# Mutating a minibinder against a protein-glutamate methylesterase

The target was a protein-glutamate methylesterase sequence from Bacteroidota.

Target sequence: MTGCRVVAIGGSAGSIPVVTALLQALPTSFPFAVFVVLHRLKNVTSSMDTILTSKGRGLVIGEPDDKEAIVAHRVYLAPQNYHLLIEADRTISLDYSEPVHYSRPSIDVTFESIAMAYAGSAVAILLSGANQDGADGLLAIVRQGGVAIVQDPATAEYPVMPQAAINRNKNAVVLTPEHIASFLHTLND

Starting binder, 63 residues: GKEEQLKFLSELPAKELKALLDAMRNPAAIGNAEPSVLAFIKRIEKAYKKQKKKEAKQGGHHN

Predicted complex (target, then binder):
């Protein structure tokens, strides 16, 4: 759909292979900003090396600085131990407030801030994970006119997270990882 | 663009097309939707009707 300005991807246990595949599948002229919020997971650093070596795709991938302005063609990785917040002026804040769902970063926190800052210009995607973080955030996205996509629980190594989101919002779009990748190609102008 | 949209929609089962259609008709967004978004919604609806009819002939085991 046209009008999308940001894509947000959240996940935890079992999500790294899917995140990697989605980022590698992005079109070379991807015209928006991507936010990636992953719970602290085993082998996250080595998997991020794989994502970062995809540099030939015209995307800059990395952890943002506090107060950084949000720009297109960037993939912003939420740092561990901080909540990644999107401010109303479309800058990034890194926040050391209390954990949400036992986690910093929390998927709910970032998705809720995106819903407020971008409204109908946001697509949020929730992947494999072992708790319900992200379900409330996806609902906030839908309430502000954005699109909420959930990985089909049948394809998730840990289906609790996508299933919790489906239970929370019957209008969430349930797609396989392959179909999520194909959907992202439709967002290109 | 249109070509990418049609290819994507052709890959989806009726269940996924229905979910996408309902999501794109979100009342919070639809009143201010750009013409290109309205065109995408029409393409989804057309794809859904076609795929649902096809799956009904196959016994609807997709559900």
């Amino acid at each position: 759909m046209t009008g999308c300005r940001v894509v947000a991807i959240g996940g935890s246990a079992g999500s790294i292979p899917v995140v990697t595949a989605l980022l590698q599948a992005l079109p070379t002229s991807f015209p928006f900003a991507v936010f990636v919020v992953l719970h602290r997971l085993k082998n996250v650093t080595s998997s991020m090396d794989t994502i970062l070596t995809s540099k030939g795709r015209g995307l800059v991938i990395g952890e943002p600085d506090d107060k950084e302005a949000i720009v297109a063609h960037r993939v912003y990785l939420a740092p561990q131990n901080y909540h990644l917040l999107i401010e109303a002026d479309r800058t990034i804040s890194l926040d050391y407030s209390e954990p949400v769902h036992y986690s910093r970063p929390s998927i709910d926190v970032t998705f809720e801030s995106i819903a407020m800052a971008y409204a109908g210009s946001a697509v949020a995607i929730l992947l494999s994970g072992a708790n319900q973080d992200g379900a409330d955030g996806l609902l906030a996205i839908v309430r502000q006119g954005g699109v909420a996509i959930v990985q089909d629980p049948a394809t998730a190594e840990y289906p609790v997270m996508p299933q919790a989101a489906i239970n929370r919002n019957k209008n969430a779009v349930v797609l396989t990882p392959e179909h999520i990748a194909s959907f992202l190609h439709t967002l290109n102008d | 663009g249109k070509e990418e949209q049609l290819k994507f929609l052709s890959e989806l089962p009726a269940k996924e097309l229905k979910a996408l259609l309902d999501a794109m008709r979100n009342p919070a967004a639809i009143g201010n939707a750009e013409p290109s978004v309205l065109a995408f919604i029409k393409r989804i609806e057309k794809a859904y009707k076609k795929q649902k009819k096809k799956e009904a002939k196959q016994g609807g085991h997709h559900n």

All structures and binding effects described here were computed, and only experiments could confirm them.

## Step 1: F8N and L20A

With F8N and L20A, predicted binding fell sharply. In the template, the starting design, F8 of helix 1 rested against target S182, F183 and T186, while L20 of helix 2 met target V173. The variant could not be docked reliably. Both mutations removed hydrophobic bulk, a likely cause, though their effects could not be separated.

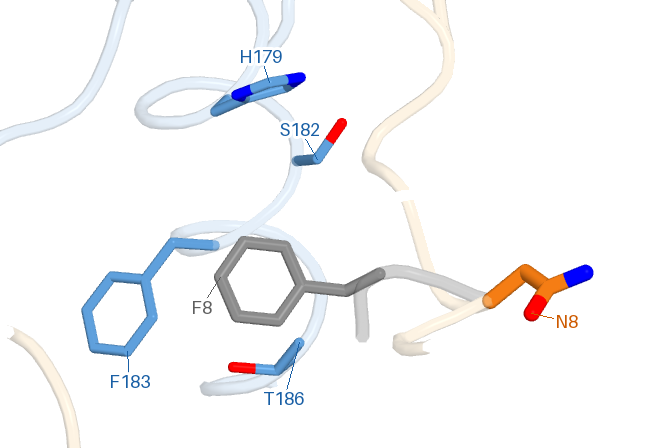
F8N overlaid on the earlier pose near target H179, S182, F183 and T186, with the old side chain gray, the new one orange and target residues blue. Throughout, dashed lines are the polar contacts of just the one model drawn; the text counts only contacts that most of the models share.

## Step 2: E4W and L20V

Taking on E4W and L20V brought a large loss of predicted binding. In helix 1, E4 had only grazed target H185 and T186, and the variant had no dependable pose. Tryptophan may have been too bulky there, or valine too short to replace leucine against target V173.

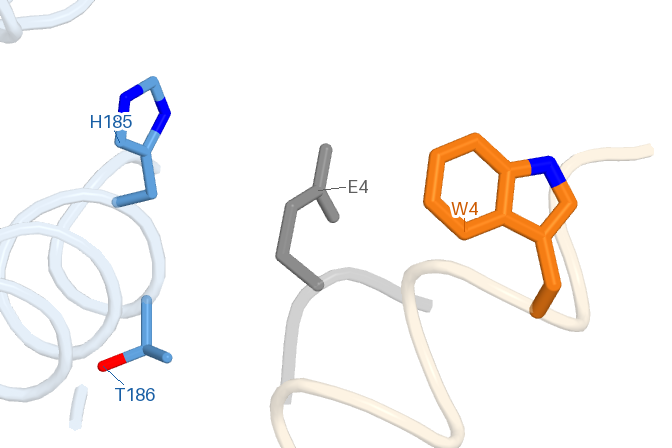
E4W overlaid on the earlier pose, with target H185 and T186.

## Step 3: P13L and N26Y

The P13L and N26Y mutations badly hurt modelled binding. The binder's loop residue P13 had lightly brushed target H179, and N26 in helix 2 had hydrogen-bonded to the backbone of target V142. No convincing complex emerged. Losing proline may have loosened the loop, or tyrosine may not have fitted where the small amide had.

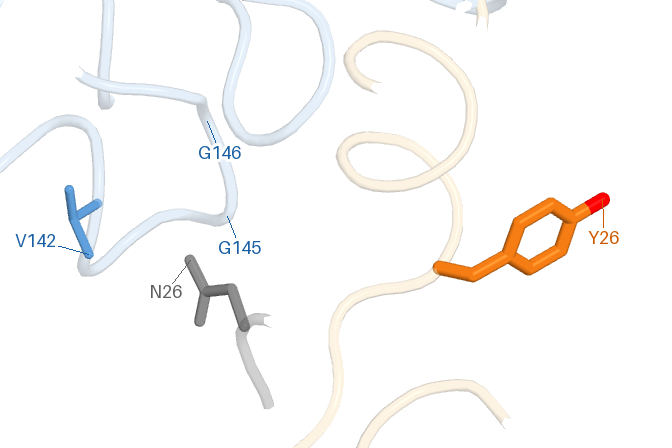
N26Y overlaid on the earlier pose, with target V142, G145 and G146.

## Step 4: E16S and K54E

Carrying E16S and K54E, the binder formed a stronger predicted interaction than the template. In helix 2, E16 had leaned on target L175 and hydrogen-bonded to H179, whereas serine only skimmed V173, V174 and L175. Position 54, in helix 3, made no lasting contact in either form.

Elsewhere, binder G1 gained a backbone-to-backbone hydrogen bond with target N188, and binder E4 settled against target H185. A smaller, uncharged residue at 16 may have let the binder seat better, but neither mutation was tested alone. Both entered the template.

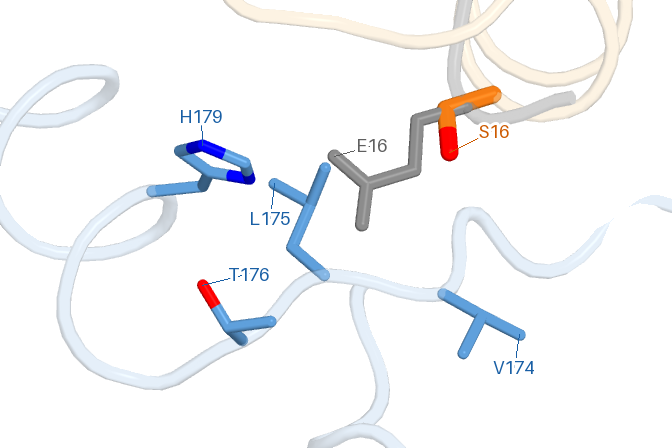
E16S with target V174, L175, T176 and H179.

## Step 5: L20K and A23W

Predicted binding dropped steeply with L20K and A23W. In helix 2, L20 had lain against target V173, and A23 had just reached N171 and V173. The variant found no reliable placement. A charge facing valine or a large ring in alanine's place could each have disrupted this face of the helix.

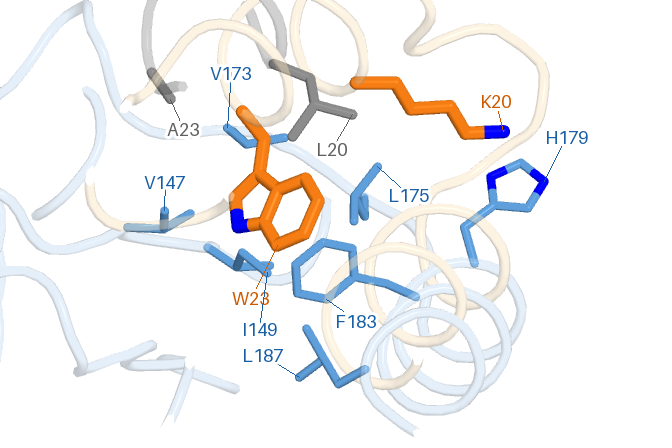
L20K and A23W overlaid on the earlier pose, with target V147, I149, V173, L175, H179, F183 and L187.

## Step 6: Q5E and F8L

Adopting Q5E and F8L resulted in a heavy loss of computed binding. In helix 1, Q5 had rested on target T186, and F8 had spanned L175, H179, S182, F183 and T186. The new pose was too uncertain to interpret. Leucine, though hydrophobic, may not have covered what the ring did, but the added charge at position 5 could also have been responsible.

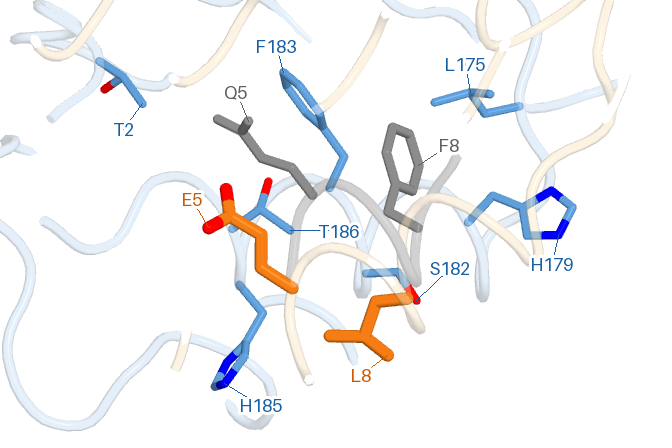
F8L and Q5E with target T2, L175, H179, S182, F183, H185 and T186.

## Step 7: E11F and N26H

The E11F and N26H pair did severe harm to predicted binding. E11, in helix 1, had been in light contact with target H179 and S182. The variant adopted another pose, with F11 against target M1 and G3, while H26 made no stable contact in place of the bond to target V142. Either mutation could have prompted the move.

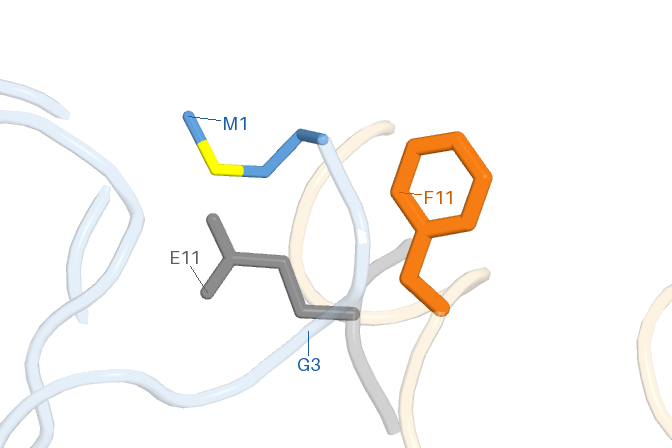
E11F with target M1 and G3, the old binder overlaid on the new pose.

## Step 8: P27R

With P27R, the modelled interaction was stronger than the template's. Proline, in helix 2, had made no persistent contact. Arginine hydrogen-bonded to the backbones of target T2 and G120 and lay against G145. Binder S16 also gained a hydrogen bond to the backbone of target V174, and binder I30 met target G145.

Arginine's long, hydrogen-donating side chain suits exposed loop carbonyls, and removing proline may also have relaxed the helix. P27R joined the template.

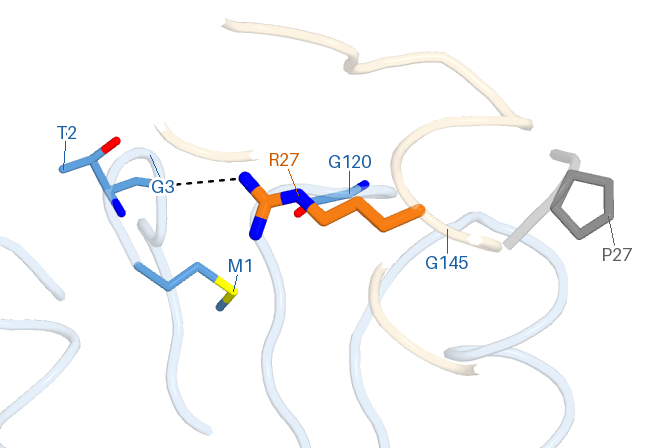
P27R with target M1, T2, G3, G120 and G145, the old binder overlaid on the new pose.

## Step 9: S16N and I30S

Under S16N and I30S, predicted binding stayed roughly level. Asparagine preserved the hydrogen bond to the backbone of target V174. In helix 2, I30 had rested on target Q144 and G145, which serine merely grazed, and binder R27 lost its contact with G145. That packing appeared dispensable, unless asparagine compensated. The template was kept.

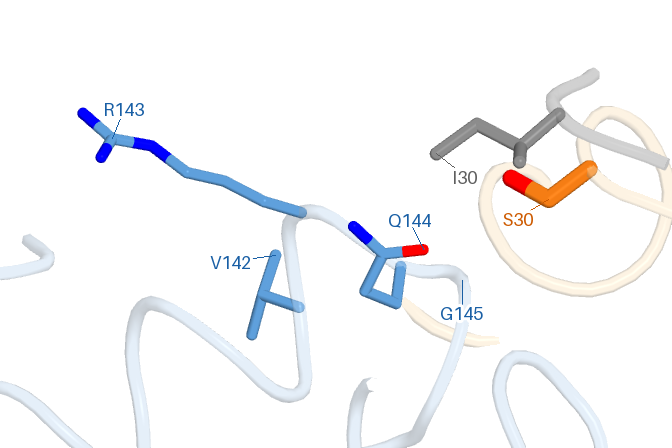
I30S with target V142, R143, Q144 and G145.

## Step 10: D22N

Giving the binder D22N produced no real change in predicted binding. Aspartate and asparagine alike only brushed target N171 from helix 2, suggesting that the charge mattered little here.

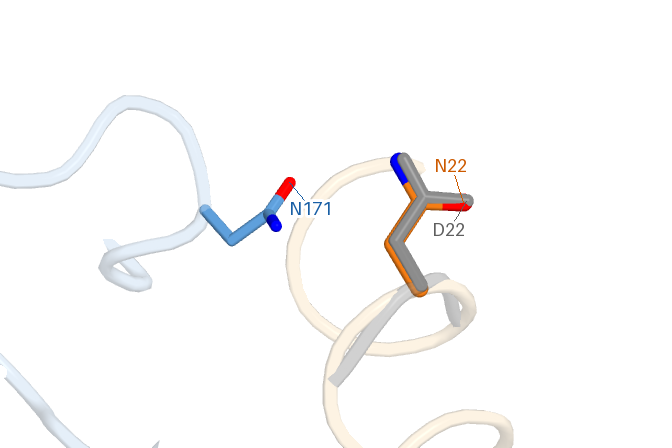
D22N with target N171.

## Step 11: H62N

The H62N mutation was essentially neutral for computed binding. Neither residue, in the binder's C-terminal tail, stayed in contact with the target, so there was little to gain or lose.

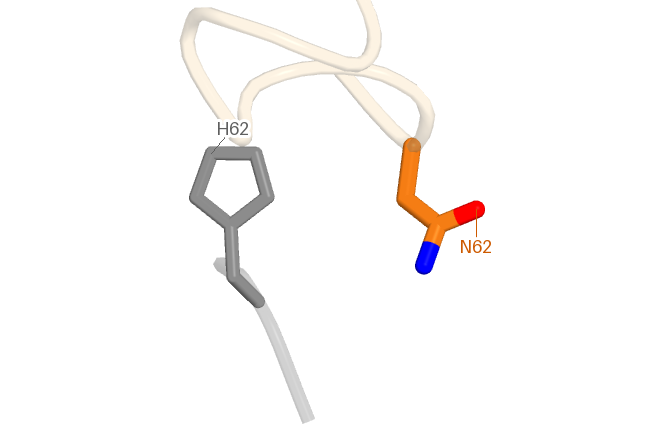
H62N, the old binder overlaid on the new pose, with no target residue near enough to draw.

## Step 12: D22T

Carrying D22T, the binder roughly matched the template's predicted interaction. Threonine sat more closely against target N171 than aspartate had, but this peripheral contact apparently added little, and it was not retained.

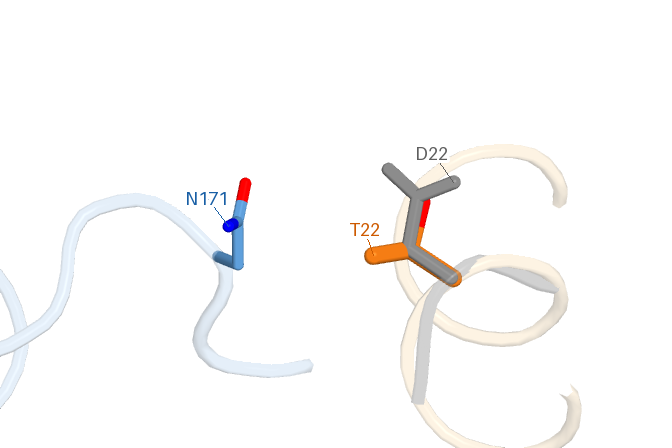
D22T with target N171.

## Step 13: L12Q

With L12Q, modelled binding went far down. L12, in the loop between helices 1 and 2, had nestled against target L175 and H179. The variant bound in another pose, with glutamine hydrogen-bonded to the backbone and side chain of target N188. A polar amide was probably a poor substitute for leucine at the original site.

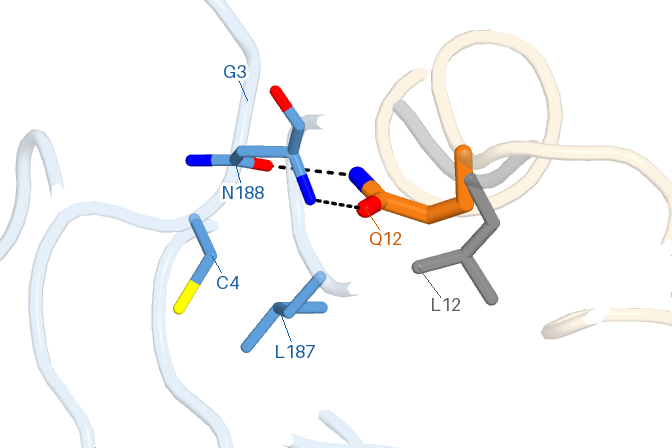
L12Q with target G3, C4, L187 and N188, the old binder overlaid on the new pose.

## Step 14: R27K

Taking on R27K left predicted binding about where it was. Lysine kept the hydrogen bond to the backbone of target G120 and exchanged the one at T2 for one at G145. Binder V37 picked up contact with target M1, while binder N26 lost its bond to target V142, which thus seemed not to be essential. The template retained arginine.

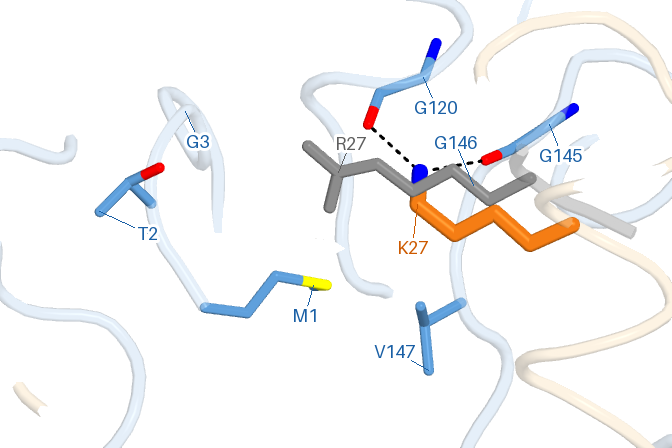
R27K with target M1, T2, G3, G120, G145, G146 and V147.

## Step 15: A23S and R27K

Together, A23S and R27K were close to neutral for predicted binding. Alanine had skimmed target V173, and serine skimmed both V147 and V173. K27 again bonded to the backbones of target G120 and G145, and binder V37 met target M1. Since R27K alone had been neutral, a small polar residue seemed acceptable at 23.

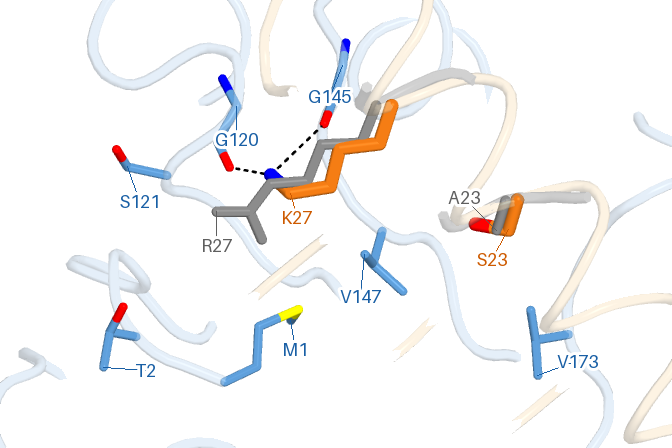
R27K and A23S with target M1, T2, G120, S121, G145, V147 and V173.

## Step 16: R27M and A33G

Bearing R27M and A33G, the binder was expected to bind about as well as the template. Methionine lay against target G120 without arginine's hydrogen bonds, and loop position 33 had no lasting contact before or after. Binder N32 and S36 gained hydrogen bonds to the backbones of target G120 and T2, respectively, and binder V37 met target M1.

Neighbors may have compensated, or the benefit at 27 may have come largely from replacing proline with a long, helix-friendly residue. The template stood.

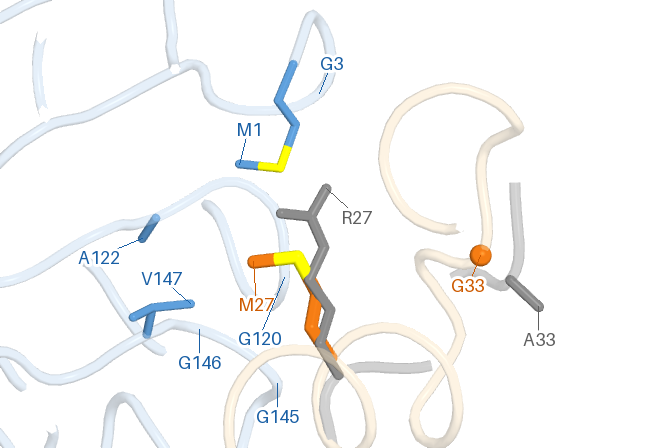
R27M and A33G with target M1, G3, G120, A122, G145, G146 and V147.

## Step 17: E4R and L12F

Computed binding declined greatly with E4R and L12F. Position 4 traded its contact with target H185 for a salt bridge to D189, and phenylalanine, like leucine, met target L175 and H179. Binder S16, however, lost its bond to target V174. The larger ring may have displaced the start of helix 2, though a cost from E4R could not be excluded.

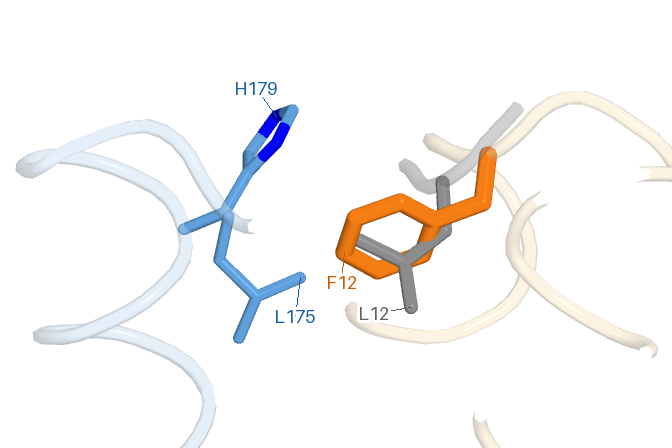
L12F with target L175 and H179.

## Step 18: L12H

Introducing L12H caused a large loss of predicted binding. Histidine touched and hydrogen-bonded to target H179 but gave up leucine's contact with L175. Binder E11 lost its backbone hydrogen bond to target H179, and binder S16 its bond to target V174. Taken with the glutamine and phenylalanine variants, this suggested that position 12 depended on both leucine's shape and its nonpolar character.

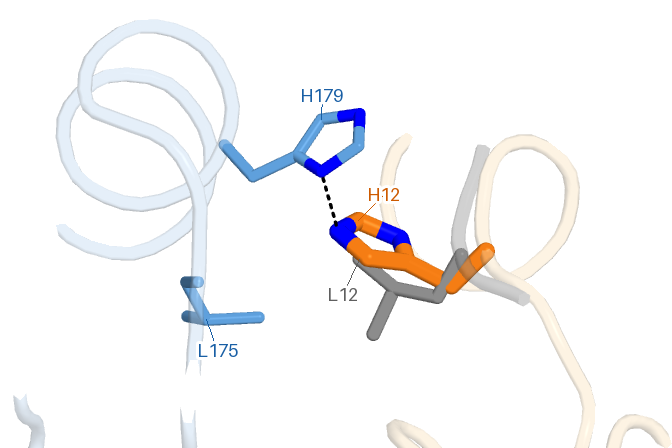
L12H with target L175 and H179.

## The final design and what the target favored

The best design was the template from step 8, carrying E16S, P27R and K54E. It had a confidently modelled interface and was predicted to bind far better than the starting binder.

Final sequence: GKEEQLKFLSELPAKSLKALLDAMRNRAAIGNAEPSVLAFIKRIEKAYKKQKKEEAKQGGHHN

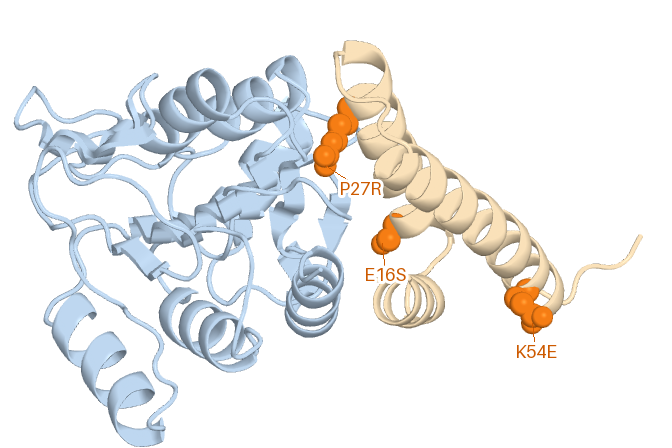
The final complex, target pale blue and binder pale orange, with side chains that differ from the start as orange spheres.

The predictions favored a hydrophobic center: binder F8 against target L175, S182, F183 and T186, binder L12 against L175 and H179, and binder A19 and L20 against V173. The case for leucine at 12 was clearest, since F8 and L20 were only changed alongside other mutations. Binder Q5 and E11 flanked this center along the target's helix, while binder M24, S36 and F40 held target M1 and T2.

Around the center, the models favored a small, uncharged polar residue at 16, serine or asparagine, bonding to the backbone of target V174. At 27 they favored a long side chain over proline, with arginine, lysine and, alongside A33G, methionine all reaching target G120. Positions 22, 23, 30 and 62 tolerated the small polar residues tried.

The predictions argued against polar or aromatic residues at 12 and, less directly, against shrinking F8, shortening or charging L20, or placing rings at 4, 11, 23 or 26. A new hydrogen bond or salt bridge did not rescue any variant that disturbed the central packing.